The target was a ubiquitin-like domain-containing protein from the red algal class Bangiophyceae. Its binding site spanned a helix, the neighbouring strands and their loops, and the binder was a nanobody, numbered here sequentially along its chain. All structures and binding outcomes below came from computation, not experiment.

Target sequence: MIDVICDDRLGVKLRVRCNPDDTIADLKKLIAAQTGTRAEKLRIQKFYTVYKDHIMLSDYEIKHGTEVEIYYD

Starting nanobody: QVQLQESGGGLVQAGSSLRLACAATGSIYNPSIMGWYRQAPGKQRGMVAIISLFGITEYADSVKGRFTISRDNAKNTVYLQMNSLKPEDTATYYCHAADLEVTRTSVREYDYWGQGTQVTVSS

Modelled complex:
Amino acid sequence: MIDVICDDRLGVKLRVRCNPDDTIADLKKLIAAQTGTRAEKLRIQKFYTVYKDHIMLSDYEIKHGTEVEIYYD
Amino acid sequence: QVQLQESGGGLVQAGSSLRLACAATGSIYNPSIMGWYRQAPGKQRGMVAIISLFGITEYADSVKGRFTISRDNAKNTVYLQMNSLKPEDTATYYCHAADLEVTRTSVREYDYWGQGTQVTVSS
């Protein structure tokens, strides 16, 4: 299991425990359950790369302690 | 190891307002849920108001329209604005935080409580 740090850059910082073989869609569901939000309202990105739902975290080289940006639409 | 520190209680006249604040320290991460509970002597501790990380609120019926909960996630602080106070609002007010850890196969909840701040409303 790895910790992914999710930051909305507006004062929210979360630690989410997940597996490297989880998809971005799976990560969105974990964030939603942890925060009481809807997974389909979330966008996850790092710098200029918007992460696509069907891709595994490991395929984006998301590792333990990786920080990603979250946006709520 | 979240630690909660309440402030803002006191003795006030009926019809007055108070604002309670509670800062969460000991973690750089925001709790999933923060809120306020109260307990008058001889009564059970009861929910007053709770707020999720992204602003979903719930209130006890007895305080709806008079109390407003808010949180400042950058300061990791929750506030309770208490307007039109009544003697029935007299109680010790406790800050609460719940941190949820969710995986595909498990949900765990960690609860943290403040030491309480007294609110006394006189006629």

Each step altered the baseline, the best design up to that point.

## Step 1: Ser32

The replacement p.Ser32Ala removed a CDR1 hydroxyl at a position hydrogen-bonded to the backbone of target Gln34. All told, the variant was predicted to bind more weakly. It could not be placed reliably on the target, suggesting that this bond helped anchor the loop.

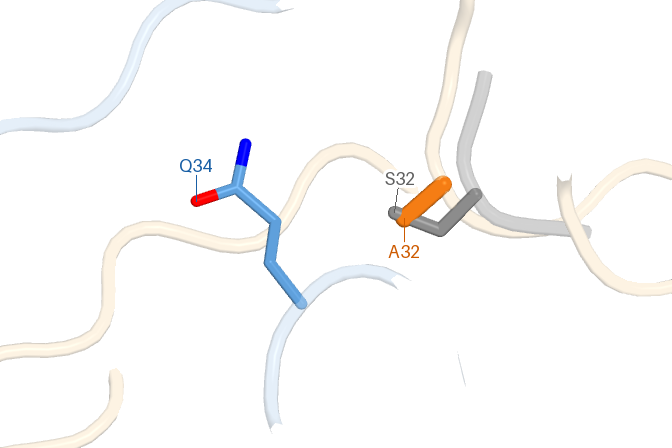
p.Ser32Ala near target Gln34, with the old side chain gray, the new one orange and target residues blue. Here and below, any dashes link polar atoms that lie close in one sampled model; the text follows the consensus of the predictions, so the two can differ.

## Step 2: Arg104

In CDR3, p.Arg104Tyr replaced an arginine that formed salt bridges with target Asp21, Asp22 and Asp26. The main finding was a weaker predicted interaction. No dependable binding geometry emerged; tyrosine evidently offered too little in exchange for the charge pairs.

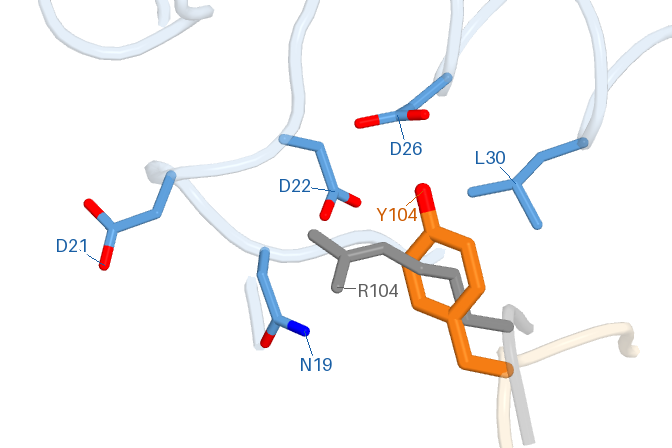
p.Arg104Tyr near target Asp21, Asp22 and Asp26.

## Step 3: Thr103

The neighbouring p.Thr103Trp enlarged a residue resting against target Met1. The modelled complex was less tight than the baseline. Its arrangement was uncertain, perhaps because the indole lacked room.

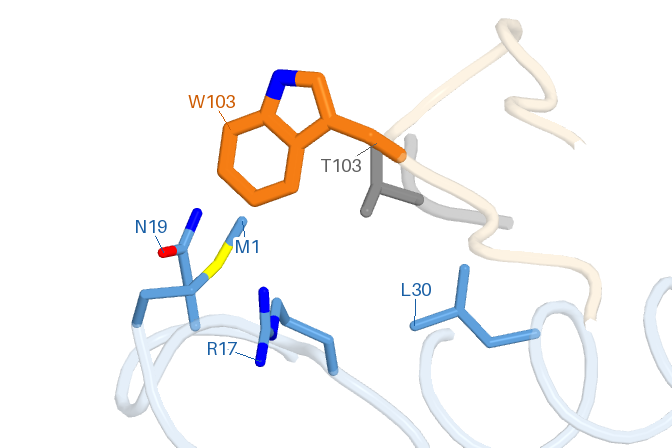
p.Thr103Trp near target Met1 and Arg17.

## Step 4: Leu53 and Arg104

The pair p.Leu53Val/p.Arg104Phe shortened a CDR2 residue touching target Val12, Leu14 and Thr35, and removed the salt-bridging arginine. The variant showed improved predicted binding and became the baseline. Val53 kept the same partners, Phe104 lay against target Asp26 and Leu30, and binder Glu101 gained a salt bridge with target Arg17. Nonpolar packing on the helix may have helped, but neither replacement could be credited alone, and the contrast with tyrosine remained unexplained.

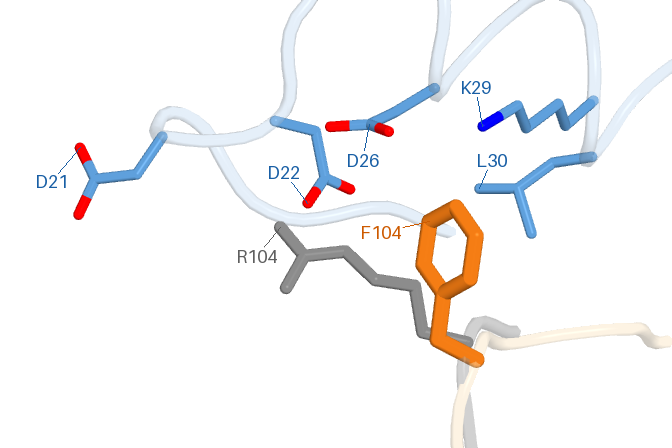
p.Arg104Phe near target Asp26, Lys29 and Leu30.

## Step 5: Ser32

With p.Ser32Asn, an amide replaced the hydroxyl facing the target's Gln34 backbone. Overall, the variant was predicted to bind more weakly. Its placement was unreliable, so polarity alone seemed insufficient without serine's compact shape.

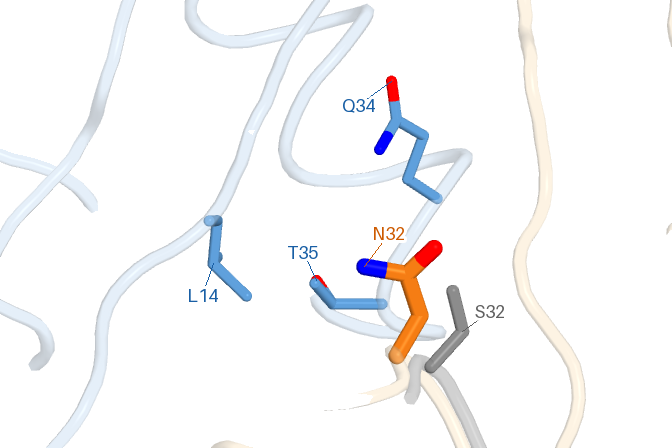
p.Ser32Asn near target Gln34 and Thr35.

## Step 6: Asn30

In CDR1, p.Asn30Ser shortened a residue hydrogen-bonded to the backbone of target Lys13 through both main chain and side chain. The replacement strengthened the predicted interaction and was carried forward. Both bonds persisted, so the contacts did not explain the gain.

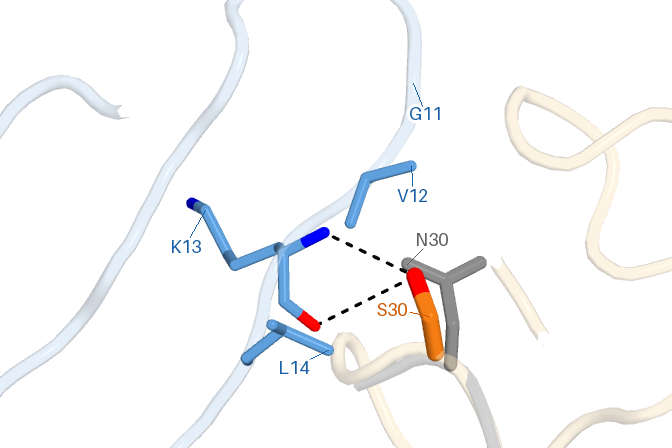
p.Asn30Ser near target Val12 and Lys13.

## Step 7: Val53

The replacement p.Val53Ile added a carbon to a side chain touching target Val12 and Thr35. The resulting complex was predicted to be less tight than the baseline. Isoleucine kept both partners, but binder Asn73 lost target Gly11 and binder Leu100 lost Gln34. The extra bulk may have nudged the nanobody outward.

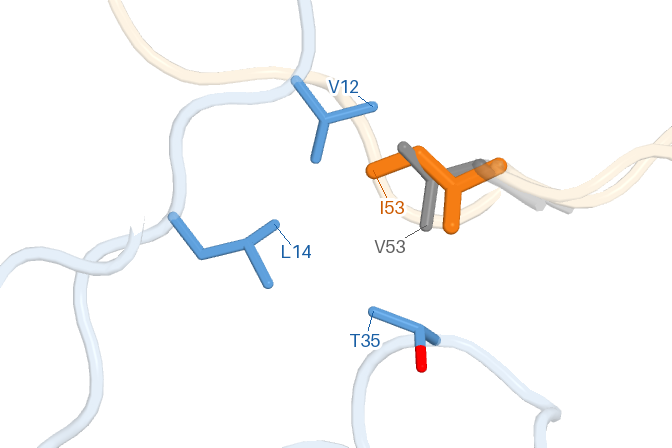
p.Val53Ile near target Val12, Leu14 and Thr35.

## Step 8: Thr103

In p.Thr103Leu, a longer, nonpolar residue replaced the threonine then touching target Met1 and Arg17. The variant showed greatly reduced predicted binding. Leucine only grazed Met1; binder Val102 traded target Gln34 for Leu30, and Phe104 lost Asp26 and Lys29. A poor fit here apparently displaced the neighbouring CDR3 residues.

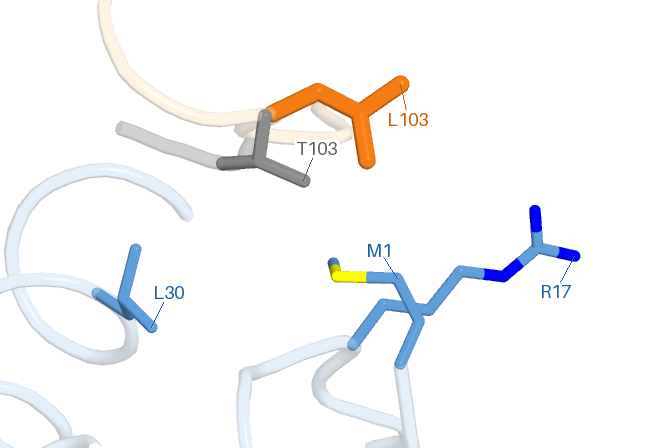
p.Thr103Leu near target Met1, Arg17 and Leu30.

## Step 9: Phe54

In CDR2, p.Phe54Trp enlarged a ring lying against target Val12, Thr35 and Thr37. On balance, predicted binding was no different, and phenylalanine stayed. Tryptophan additionally hydrogen-bonded to target Asp8 and reached Ile31, Leu42, Ile70 and Tyr72. The site thus seemed to have spare room, but more contacts brought no evident benefit.

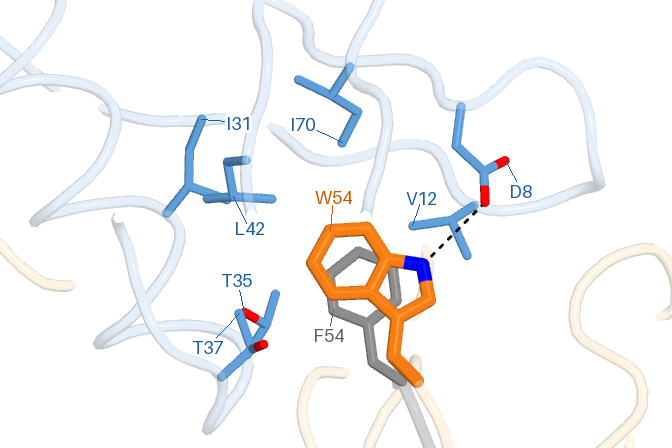
p.Phe54Trp near target Asp8, Val12, Thr35, Thr37 and Ile70.

## Step 10: Ser32

The replacement p.Ser32Leu put a hydrocarbon in place of the serine bonded to target Gln34. Its effect was to weaken the predicted interaction. Leucine scarcely reached Gln34, and although binder Leu100 gained a hydrogen bond there, Tyr29, Val53 and Phe54 lost target Leu14, Thr35 and Val12, respectively. The larger group probably disturbed the seating of CDR1 and CDR2.

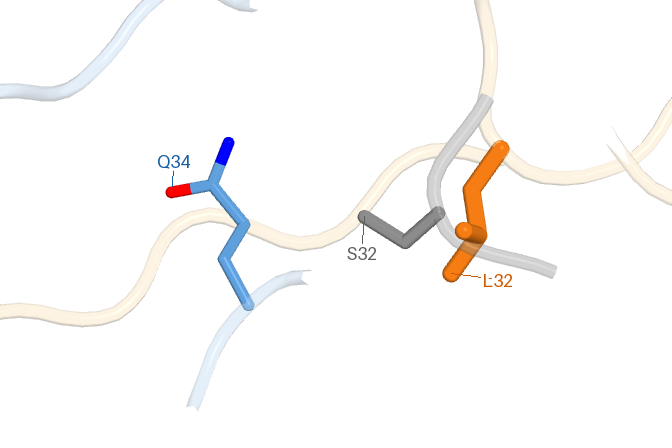
p.Ser32Leu near target Gln34.

## Step 11: Val102 and Thr103

The pair p.Val102Thr/p.Thr103Glu made two CDR3 residues more polar, one touching target Ala33 and Gln34, the other Met1 and Arg17. The modelled complex was far less tight than the baseline. Glu103 formed a salt bridge with Arg17, but Thr102 shifted to target Leu30 and binder Phe104 lost its helix contacts. The charge pair apparently could not offset the lost packing.

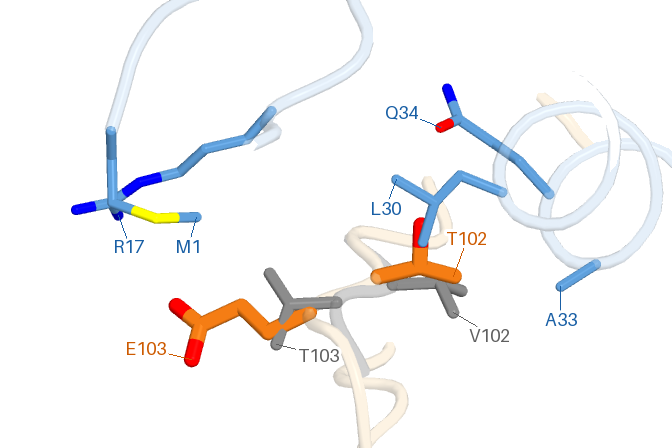
p.Val102Thr/p.Thr103Glu near target Arg17, Leu30, Ala33 and Gln34.

## Step 12: Ser32 and Phe104

In p.Ser32Arg/p.Phe104Met, the serine bonded to target Gln34 changed together with the ring covering Asp26, Lys29 and Leu30. The variant showed sharply reduced predicted binding. Arg32 hydrogen-bonded to the backbone of target Ala33 and Gln34, but Met104 missed Lys29 and binder Leu100 lost Gln34. Crowding at position 32, loss of the ring, or both could have been responsible.

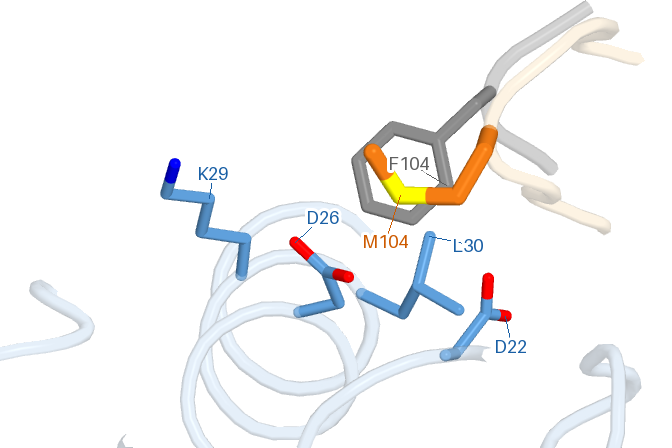
p.Phe104Met near target Asp26, Lys29 and Leu30.

## Step 13: Ile56

In CDR2, p.Ile56Ser shrank a residue that only brushed target Gly36. All told, the variant was predicted to bind no differently and was not adopted. Serine made the same marginal contact, consistent with a peripheral position.

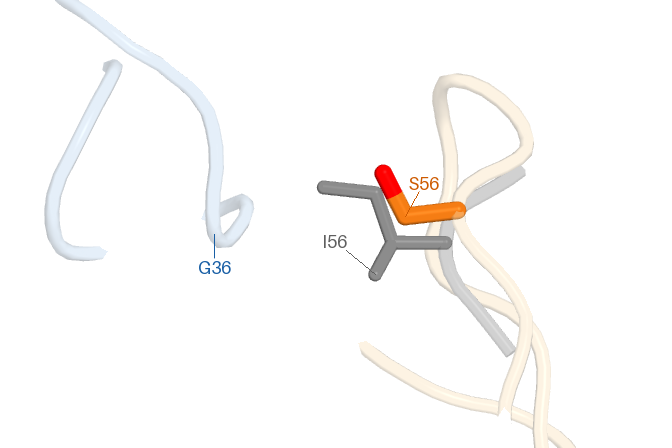
p.Ile56Ser near target Gly36.

## Step 14: Ser30 and Thr103

The pair p.Ser30Glu/p.Thr103Tyr enlarged the serine bonded to target Lys13 and the threonine beside Met1 and Arg17. Together they greatly weakened the predicted interaction. No trustworthy arrangement was found. Glutamate could not donate serine's side-chain hydrogen bond and tyrosine may have crowded CDR3, but their effects were not separable.

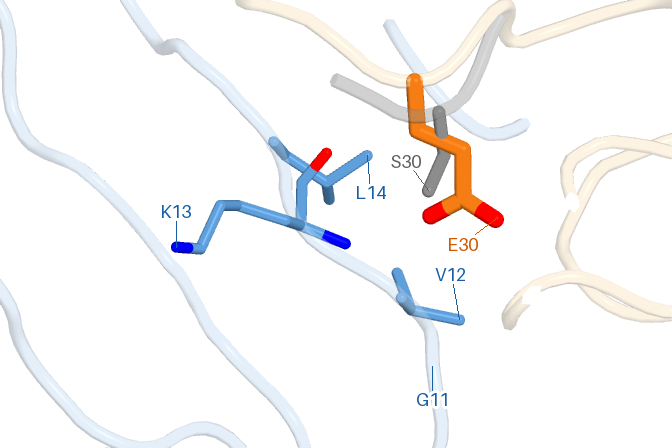
p.Ser30Glu near target Val12 and Lys13, with the variant superimposed on the baseline's pose.

## Step 15: Thr103 and Phe104

With p.Thr103Gln/p.Phe104Lys, long polar side chains replaced the residues touching target Met1 and Arg17 and the Asp26, Lys29 and Leu30 patch. The complex was predicted to be less tight than the baseline. Gln103 kept only Met1, and Lys104 found no stable partner. Positive charge alone seemed unable to restore the original arginine's salt bridges.

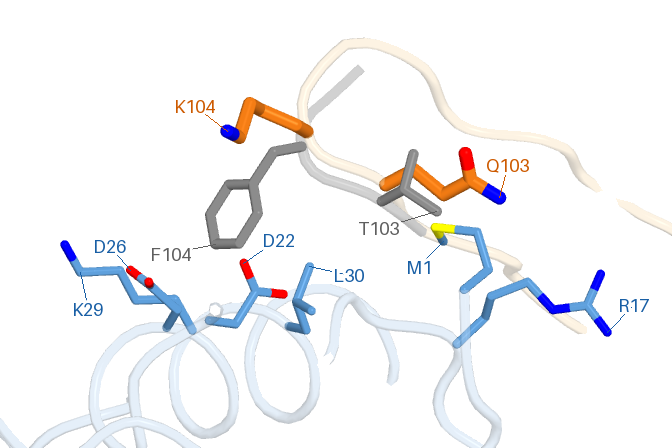
p.Thr103Gln/p.Phe104Lys near target Met1, Arg17, Asp26 and Leu30.

## Step 16: Val102

The replacement p.Val102Phe put a ring where valine met target Ala33 and Gln34. The variant showed much poorer predicted binding. It could not be positioned with confidence, plausibly because the close approach to the helix left little space.

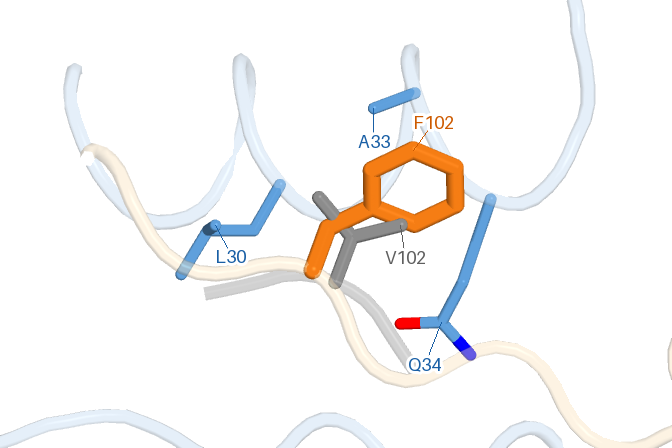
p.Val102Phe near target Leu30, Ala33 and Gln34.

## Step 17: Ser52

In CDR2, p.Ser52Trp enlarged a residue that had hardly reached target Thr35. Overall, the variant was predicted to bind far more strongly, and it became the baseline. Tryptophan lay against target Thr35 and Gly36, although binder Asn73 lost Gly11. The flat indole probably covered surface at the helix end that glycine's lack of a side chain left accessible.

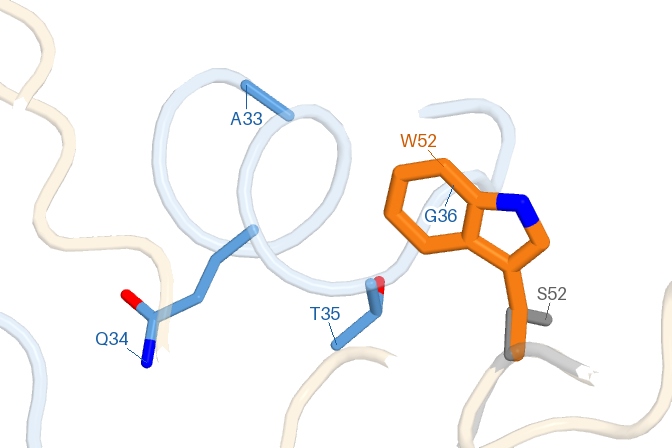
p.Ser52Trp near target Thr35 and Gly36.

## Step 18: Ile56

The replacement p.Ile56His altered the residue skimming target Gly36. It left the predicted interaction essentially alone, and isoleucine was retained. Histidine made no lasting contact, again suggesting that this position contributed little.

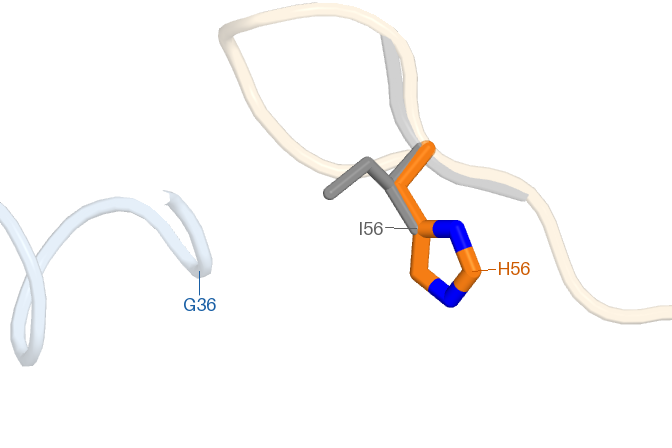
p.Ile56His near target Gly36.

## Step 19: Phe54 and Thr103

The pair p.Phe54Leu/p.Thr103His changed the ring on target Val12, Thr35 and Thr37 and the threonine on Met1. The modelled complex was much less tight than the baseline. Leu54 exchanged Val12 for target Tyr72, and His103 kept Met1. Despite some new contacts elsewhere, binder Leu100 lost target Gln34, and Phe104 lost Asp26 and Lys29. The resemblance to step 8 pointed to position 103, although Leu54 may have contributed.

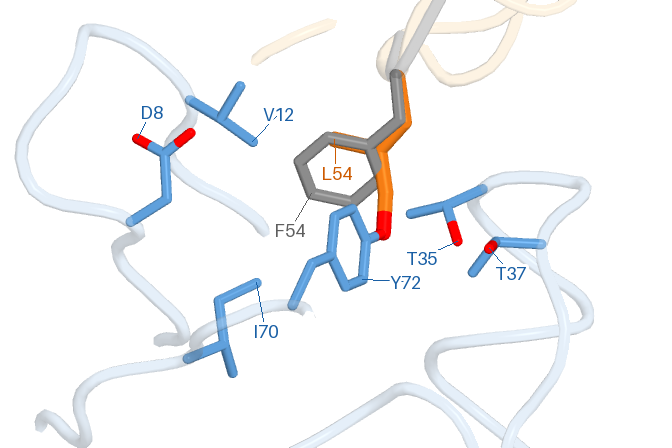
p.Phe54Leu near target Val12, Thr35, Thr37 and Tyr72.

## The resulting design

The best design carried p.Asn30Ser/p.Ser52Trp/p.Leu53Val/p.Arg104Phe. It had a confidently modelled interface and was predicted to bind far more strongly than the starting nanobody.

Final sequence: QVQLQESGGGLVQAGSSLRLACAATGSIYSPSIMGWYRQAPGKQRGMVAIIWVFGITEYADSVKGRFTISRDNAKNTVYLQMNSLKPEDTATYYCHAADLEVTFTSVREYDYWGQGTQVTVSS

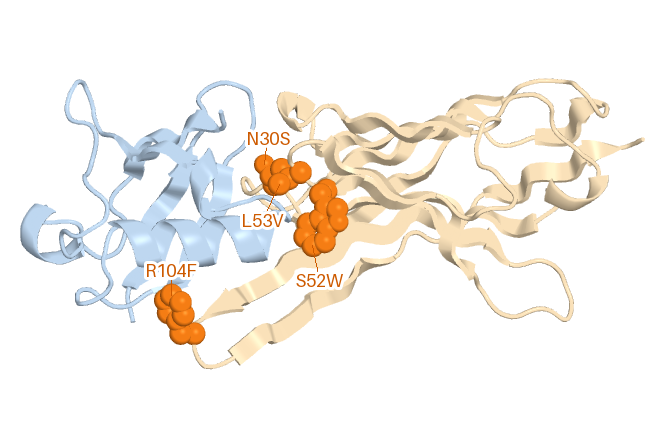
The final complex, with the target pale blue, the binder pale orange and side chains differing from the start shown as orange spheres.

The predictions favored small hydroxyl-bearing residues in CDR1, with Ser30 and Ser32 bonding to the backbone of target Lys13 and Gln34. Beside them, binder Tyr29, never varied, covered target Ile5 and Lys13 to Arg15. In CDR2 they favored tryptophan at 52 over target Thr35 and Gly36, compact valine at 53, and either phenylalanine or tryptophan at 54; position 56 tolerated both replacements tried.

In CDR3 they favored Val102 against target Ala33 and Gln34, Thr103 against Met1, and Phe104 on the helix around Leu30, though phenylalanine was only introduced alongside Val53. Binder Glu101 supplied a salt bridge to target Arg17. The predictions argued against replacing Ser32, adding bulk at 53, 102 or 103, and accepting new polar contacts at the expense of packing along the target's helix.